The binder covers a patch of the phage PVL protein where β-strands, carrying aromatic and aliphatic side chains, meet two loop regions. One loop presents an arginine beside an isoleucine. The other follows a short helical stretch bearing a second arginine, and presents a phenylalanine, a glutamate and a threonine.

Target sequence: MKIKVKTRMTFSELLQWAKENNVKSKTFSSSKFVNVHFDENGRVNCTNVGFFDIFIVWKEEEITKDTRLDLIVRFIGRINNDSLYTINHMSINEHLSRFAETLTTHFYVENEDRELILIWKDGELVE

The starting design, a minibinder of 93 residues: MVEVEFELPGGKSAKAEMEGDEIVIYLRKVKDPKTVRDIVEKLFRSVANSESVEVEMTELPGNNAVVTVRNVKISEKDLEAAMLELSFLVFNQ

Co-folded model of the target and the binder:
Amino acid sequence: MKIKVKTRMTFSELLQWAKENNVKSKTFSSSKFVNVHFDENGRVNCTNVGFFDIFIVWKEEEITKDTRLDLIVRFIGRINNDSLYTINHMSINEHLSRFAETLTTHFYVENEDRELILIWKDGELVE
Amino acid sequence: MVEVEFELPGGKSAKAEMEGDEIVIYLRKVKDPKTVRDIVEKLFRSVANSESVEVEMTELPGNNAVVTVRNVKISEKDLEAAMLELSFLVFNQ
């Protein structure tokens, strides 16, 4: 299953990824509000980028049940029957192992537009 | 001693420490402290399948709380599941 995954990159990683993906006409903002702009010809325009600036890139990746993601988990509880819970940096298999006594029905991730993308239902990855 | 901990965005957290027949739960930044004791009581009586479970709560500044659950004997896996549900119930109201 391929989805766009929120990926944290340094400036050098951003440049390498942008080169490999022919990025054009797009701006990336860092954790320190520095902009890196790729123009319509793929030329880079930026000012004041620090070595420790972090850029968020939504990178398409093949995921498995072992890929660590910021999961949104739907489960049926003992006293509540509709529960959504966000767990950072956990895989589907890690969650199922740790919370084996929880009735988990769905896993989602958020996309760039804050929409829920279903990735697992009733024991299987979607697709 | 068995320890279960969750951290959520915004400084919210839940931590449980279980030893013997007692569980101490530390909650930070719950949405509504007035509901916490009853939620914990209902949840852990269900998880332990026991009406003998007793719950005491100390409310702290900043919507923090310490909750003590007594007369409870559950597995670590049951505690993990209970704490996942508790985190939803006290932070997602």

The binder faces this patch mainly with its second helix, with further contacts from its first helix and first strand. All structures and binding outcomes here come from computed predictions, and none is measured. Each variant makes one substitution in the parent sequence, meaning the best design so far, and is compared with it.

A81S, in the second helix, gives a large predicted loss. Binder Ala81 rests against target Glu101 and Thr102, whereas the serine variant cannot be placed on the target with confidence. Serine adds only a hydroxyl group, which suggests that this site has little tolerance for extra bulk or for a polar group that must shed its water.

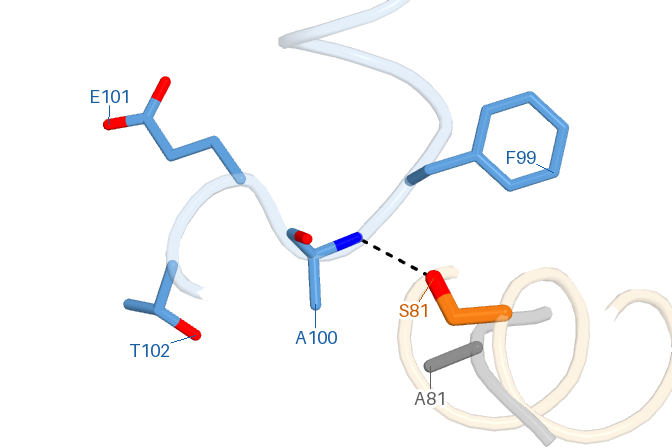
A81S beside target residues Phe99 to Thr102, with the old side chain in gray, the new one in orange and the target's residues in blue. Throughout, dashed lines are the polar contacts of just the one model drawn; a bond that most other predictions lack is treated as absent in the text.

L89K, further along the same helix, makes a poorer predicted binder. Binder Leu89 lies against target Ile79 and Asn80. Lysine keeps the Ile79 contact and forms a salt bridge with target Asp82, but other contacts shift too. Binder Asp78 pairs with target Arg78, while binder Glu85 trades target Phe75 for target Leu84 and comes near the like charge of Asp82. Binder Lys42 and Leu84 lose their contacts with target Ile79 and Tyr85, respectively. The new salt bridges apparently do not repay these costs.

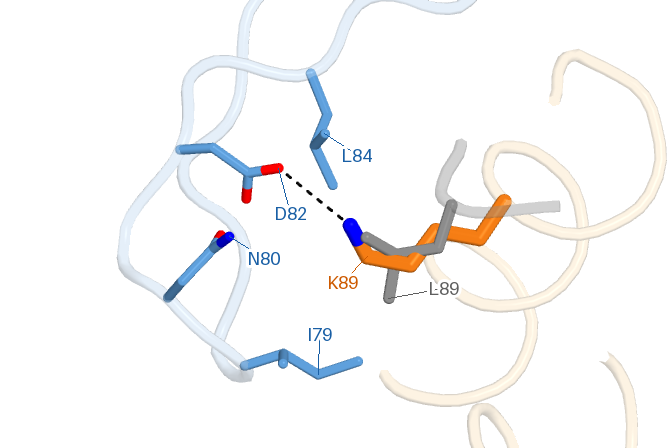
L89K with target Ile79, Asn80, Asp82 and Leu84.

With E85L, also in the second helix, the predicted loss is large. Binder Glu85 fits against target Phe75, Gly77 and Arg78, and hydrogen-bonds to the backbone of Arg78, Ile79 and Asn80. A leucine side chain cannot make such bonds, which probably explains why no reliable model of the complex emerges.

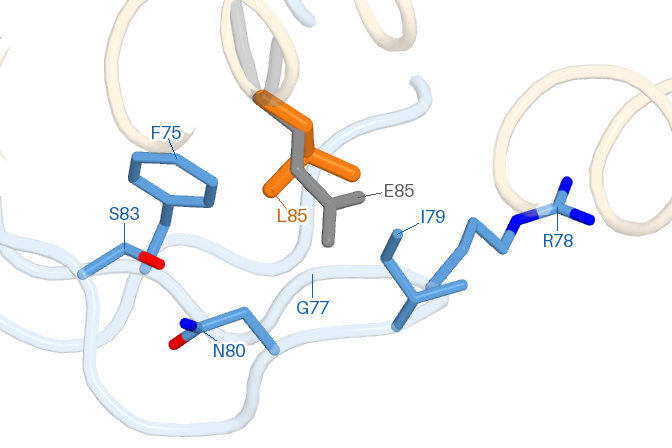
E85L laid onto the pose of the parent sequence, with target Phe75, Gly77 to Asn80, and Ser83.

E5L, in the first strand, leaves predicted binding about the same. Binder Glu5 makes a backbone hydrogen bond to target Arg98, whereas leucine only grazes that residue. This part of the interface seems to depend little on the side chain.

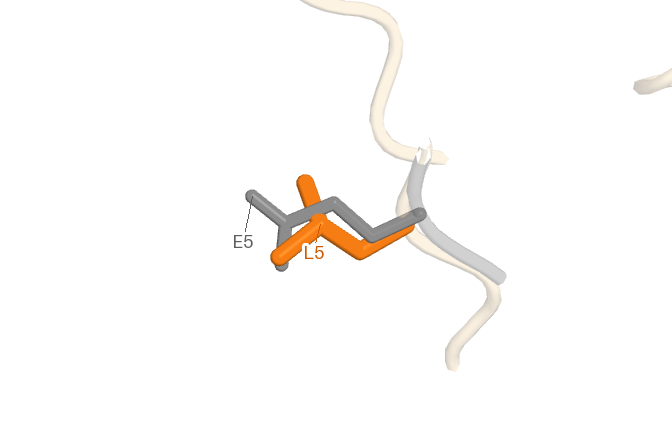
E5L, with no target residue near enough to be drawn.

The second-helix variant E80K is a poorer predicted binder. Binder Glu80 lies against target Arg98 and Phe99 and forms a salt bridge with the arginine. With lysine, the binder's placement becomes uncertain. The likely cause is the charge reversal, which would turn attraction to Arg98 into repulsion.

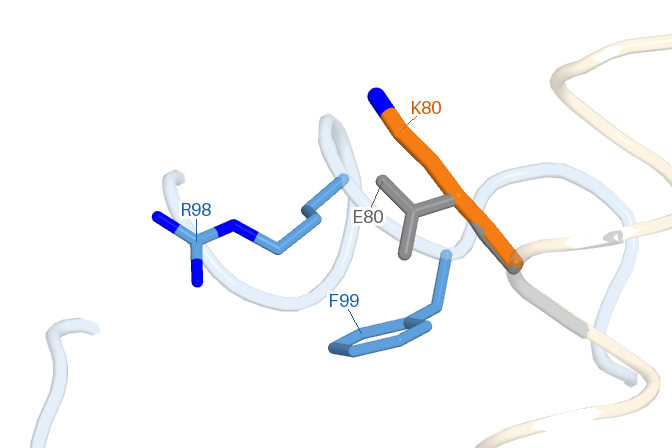
E80K with target Arg98 and Phe99.

V47Q, in the first helix, brings a predicted loss. Binder Val47 touches target Arg78, and glutamine keeps that contact while adding a hydrogen bond to it. Elsewhere, binder Ala81 loses touch with target Thr102. A hydrogen bond that competes with water is often worth little, and this one may not offset the lost packing.

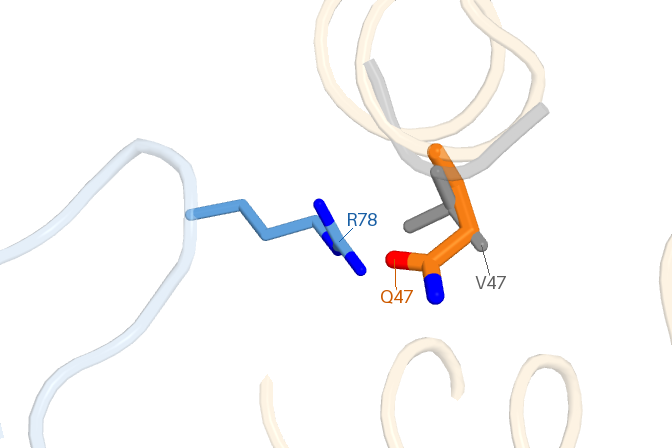
V47Q with target Arg78.

K42V, also in the first helix, yields a poorer predicted binder. Both binder Lys42 and its valine replacement lean on target Ile79, so the contacts do not explain the difference.

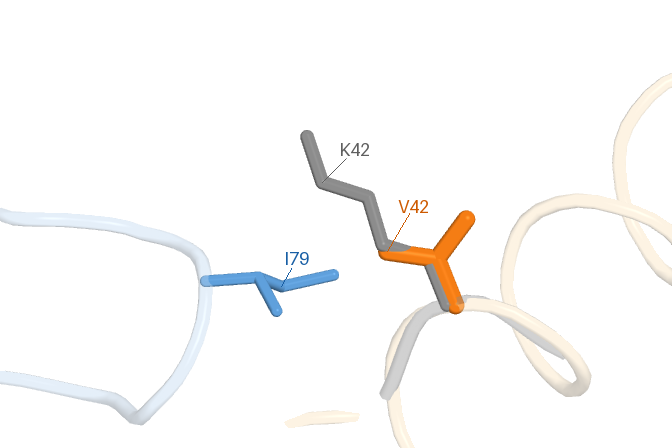
K42V with target Ile79.

At the same position, K42G produces a large predicted loss. Glycine has no side chain to lay against target Ile79, and the complex is no longer confidently modelled. Both glycine and valine are less comfortable in a helix than lysine, glycine especially, so a less stable first helix could account for both results.

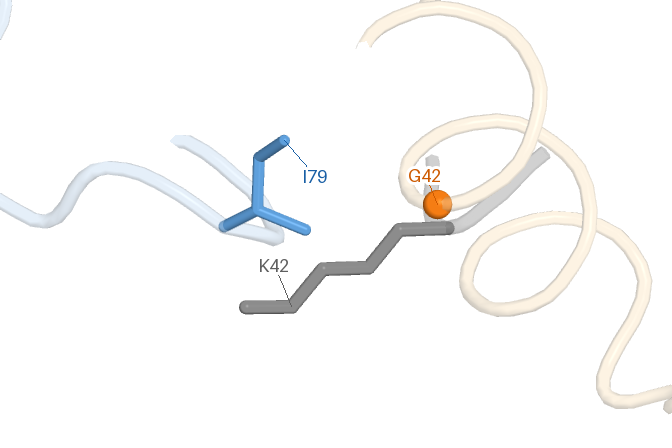
K42G with target Ile79.

E80W is a far poorer predicted binder. Tryptophan cannot reproduce the salt bridge from binder Glu80 to target Arg98, and the variant has no dependable bound arrangement. Together with E80K, this points to a need for the negative charge. The large ring may also be hard to fit beside target Phe99.

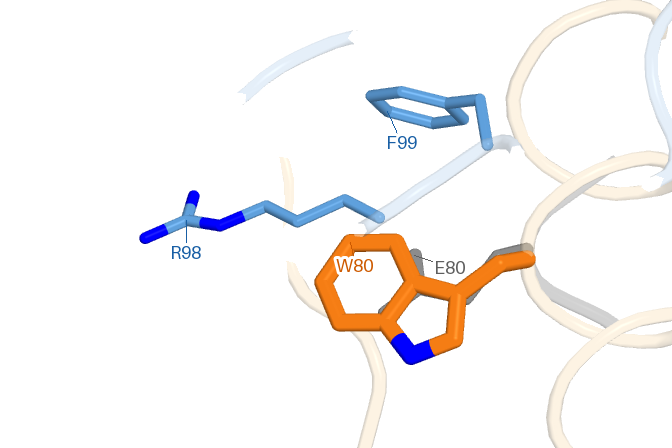
E80W with target Arg98 and Phe99.

A81L causes a large predicted loss. Where binder Ala81 fits against target Glu101 and Thr102, leucine leaves the docking in doubt. Since a small polar replacement and a larger nonpolar one both fare badly, limited space is the simplest shared explanation.

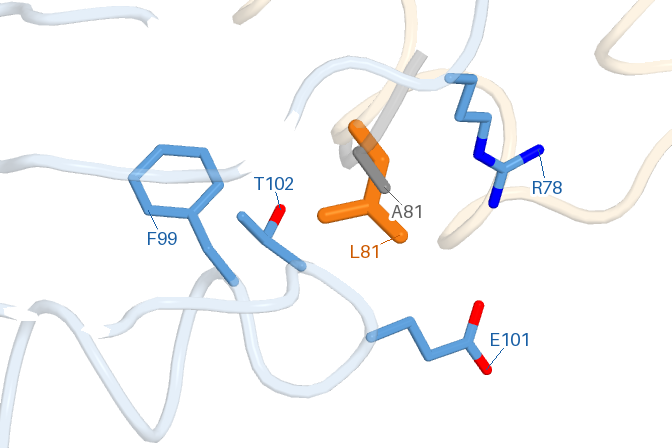
A81L with target Arg78, Phe99, Glu101 and Thr102.

E85Q makes a much poorer predicted binder. Glutamine has nearly the shape of binder Glu85 and can still form hydrogen bonds, yet the variant finds no trustworthy position on the target. Read alongside E85L, this suggests that the target loop from Arg78 to Asn80 needs the carboxylate itself, whose two charged oxygens are well suited to accept bonds from backbone NH groups.

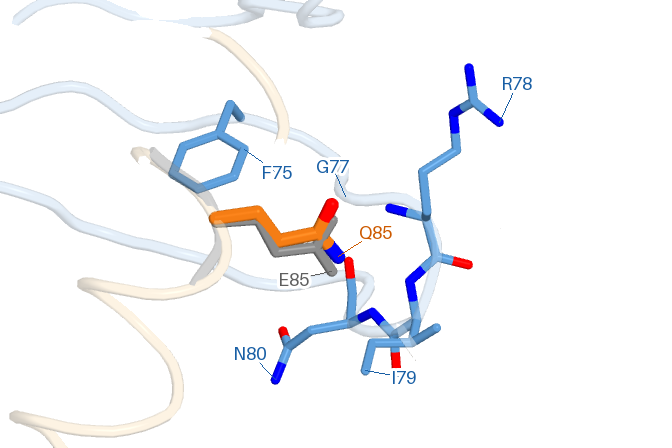
E85Q laid onto the pose of the parent sequence, with target Phe75 and Gly77 to Asn80.

L89Y gives a predicted gain. Binder Leu89 touches target Ile79 and Asn80, whereas tyrosine spans target Ile79 and Leu84. Binder Glu85 also gains contact with target Leu84, though it gives up its hydrogen bond to the Asn80 backbone. Binder Leu84 parts from target Tyr85, and binder Phe88 from target Ser83. A broad ring covering two hydrophobic side chains plausibly outweighs these losses. Tyr89 enters the parent sequence.

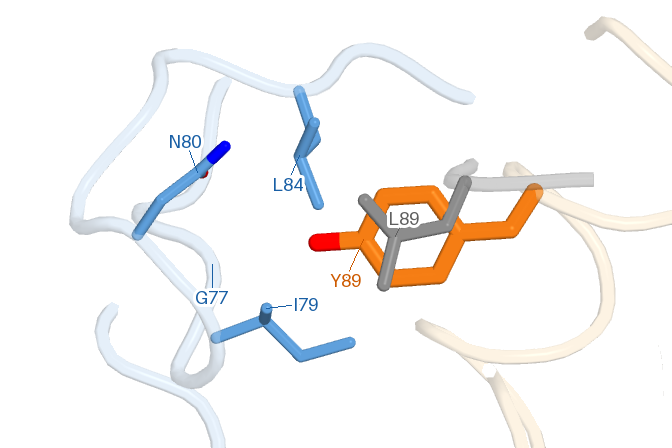
L89Y with target Gly77, Ile79, Asn80 and Leu84.

D78Q, early in the second helix, is a better predicted binder. Binder Asp78 holds its negative charge close to that of target Glu101, while neutral glutamine settles against the same residue. Relief of the repulsion is the likely benefit, perhaps helped by the new packing. The parent sequence now carries Gln78 as well as Tyr89.

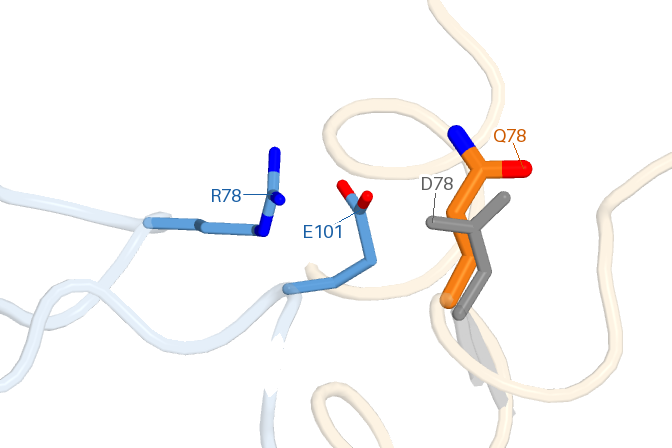
D78Q with target Arg78 and Glu101.

F88V, toward the other end of that helix, results in a predicted gain. In the current parent sequence, binder Phe88 touches only target Leu84, but valine meets both that leucine and target Phe75. The smaller, branched side chain seems to nest better against the strands, so more bulk need not mean more contact. Val88 is carried forward.

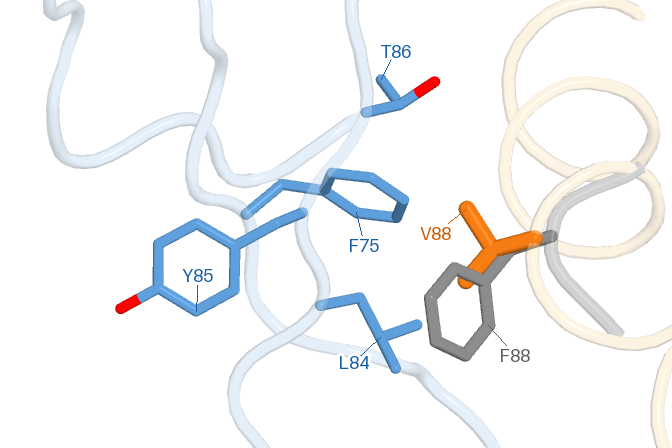
F88V with target Phe75, Leu84, Tyr85 and Thr86.

Y89R makes no clear difference to predicted binding. Like binder Tyr89, arginine lies across target Ile79 and Leu84, and it adds a salt bridge to target Asp82. Binder Ser46 gains a backbone hydrogen bond to target Arg78, while binder Glu85 loses contact with target Phe75. Lysine at position 89 also pairs with Asp82, but misses target Leu84 and gives a predicted loss in the starting design. Covering both hydrophobic residues therefore appears to matter more than the charge pair. Tyr89 stays.

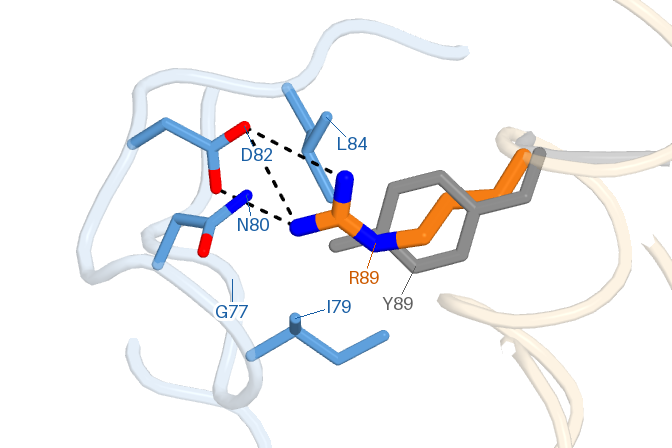
Y89R with target Gly77, Ile79, Asn80, Asp82 and Leu84.

K77Y, near the start of the second helix, is neither a predicted gain nor a loss. Binder Lys77 hydrogen-bonds to the backbone of target Ser97 and touches Glu101. Tyrosine gives up the bond and rests on target Ala100 and Glu101, in what looks like an even exchange. The parent sequence keeps lysine.

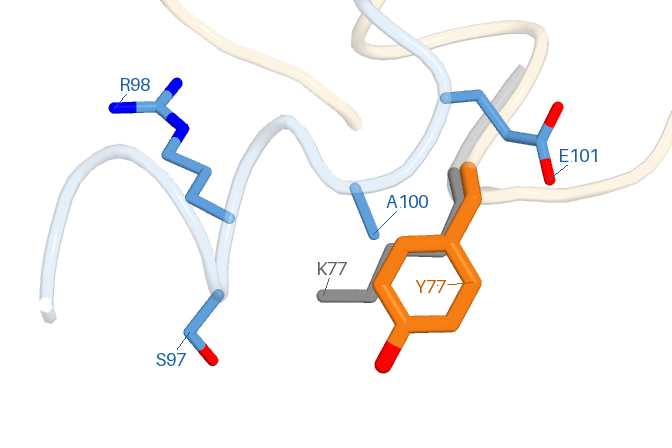
K77Y with target Ser97, Arg98, Ala100 and Glu101.

L43I, in the first helix, is predicted to bind about as well as the parent sequence. Either isomer at binder position 43 contacts target Ile79. Elsewhere, binder Tyr89 gains a hydrogen bond to target Asp82, and binder Glu85 loses its contact with target Phe75. The site seems to accept either aliphatic shape, and Leu43 is retained.

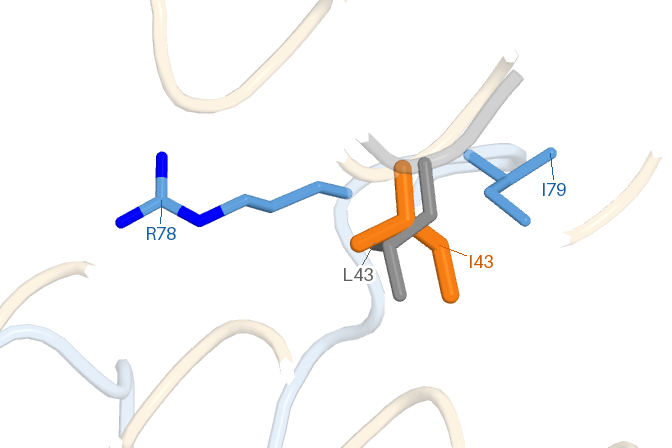
L43I with target Arg78 and Ile79.

With K77H, predicted binding holds roughly level. Histidine, like tyrosine, exchanges the hydrogen bond between binder Lys77 and target Ser97 for contact with target Ala100, while still touching Glu101. This position appears to tolerate quite different side chains, and the substitution is not kept.

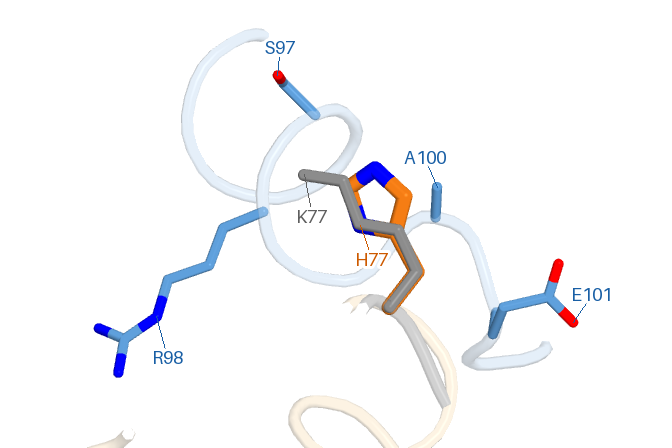
K77H with target Ser97, Arg98, Ala100 and Glu101.

S46K, in the first helix, is essentially neutral for predicted binding. Binder Ser46 only brushes target Arg78 in this parent sequence, whereas lysine lies against it. The added contact may be too exposed to count, or may be offset by the approach of two positive charges. Ser46 remains.

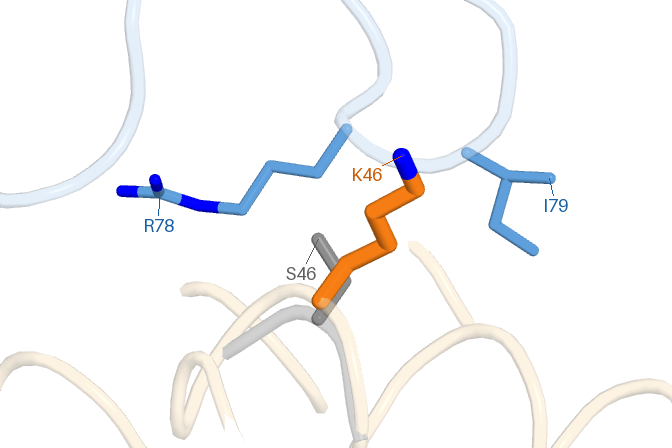
S46K with target Arg78 and Ile79.

The best design overall combines L89Y, D78Q and F88V, all in the second helix. It is a far better predicted binder than the starting design, and its interface is modelled with confidence.

Its sequence: MVEVEFELPGGKSAKAEMEGDEIVIYLRKVKDPKTVRDIVEKLFRSVANSESVEVEMTELPGNNAVVTVRNVKISEKQLEAAMLELSVYVFNQ

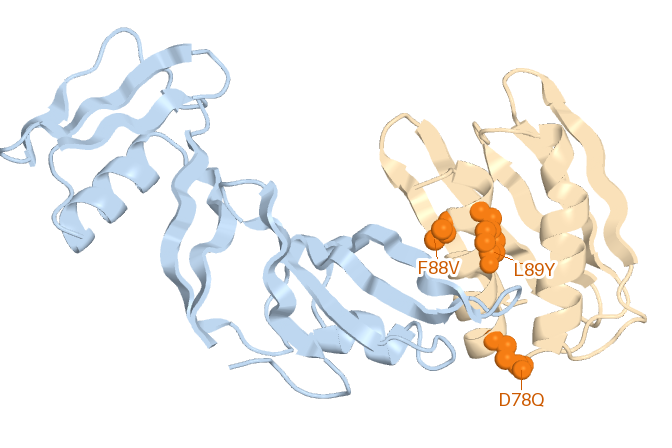
The whole final complex, with the target in pale blue, the binder in pale orange and the side chains of binder Gln78, Val88 and Tyr89 as orange spheres.

Against this target, the predictions favor a helix that presents two glutamates with a small residue between them. Binder Glu85 bonds to the backbone of target Arg78 and Ile79, binder Glu80 pairs with target Arg98, and binder Ala81 fits against target Glu101 and Thr102. Around this core, they favor neutral glutamine at binder position 78 beside target Glu101, compact valine at 88 against target Phe75 and Leu84, and tyrosine or arginine at 89 to span target Ile79 and Leu84. Binder Leu84 contacts target Phe75 and Phe99, though no variant tests it.

On the binder's first helix, the predictions favor lysine at 42 and leucine or isoleucine at 43, both against target Ile79, and valine over glutamine at 47, against target Arg78. Binder positions 5, 46 and 77 tolerate the substitutions tried. The choices they disfavor in the binder are giving up the glutamate at 80 or 85, enlarging Ala81, placing a negative charge at 78, and using valine or glycine at 42 or lysine at 89. An added salt bridge or hydrogen bond is no assurance of a predicted gain, particularly when packing is lost elsewhere.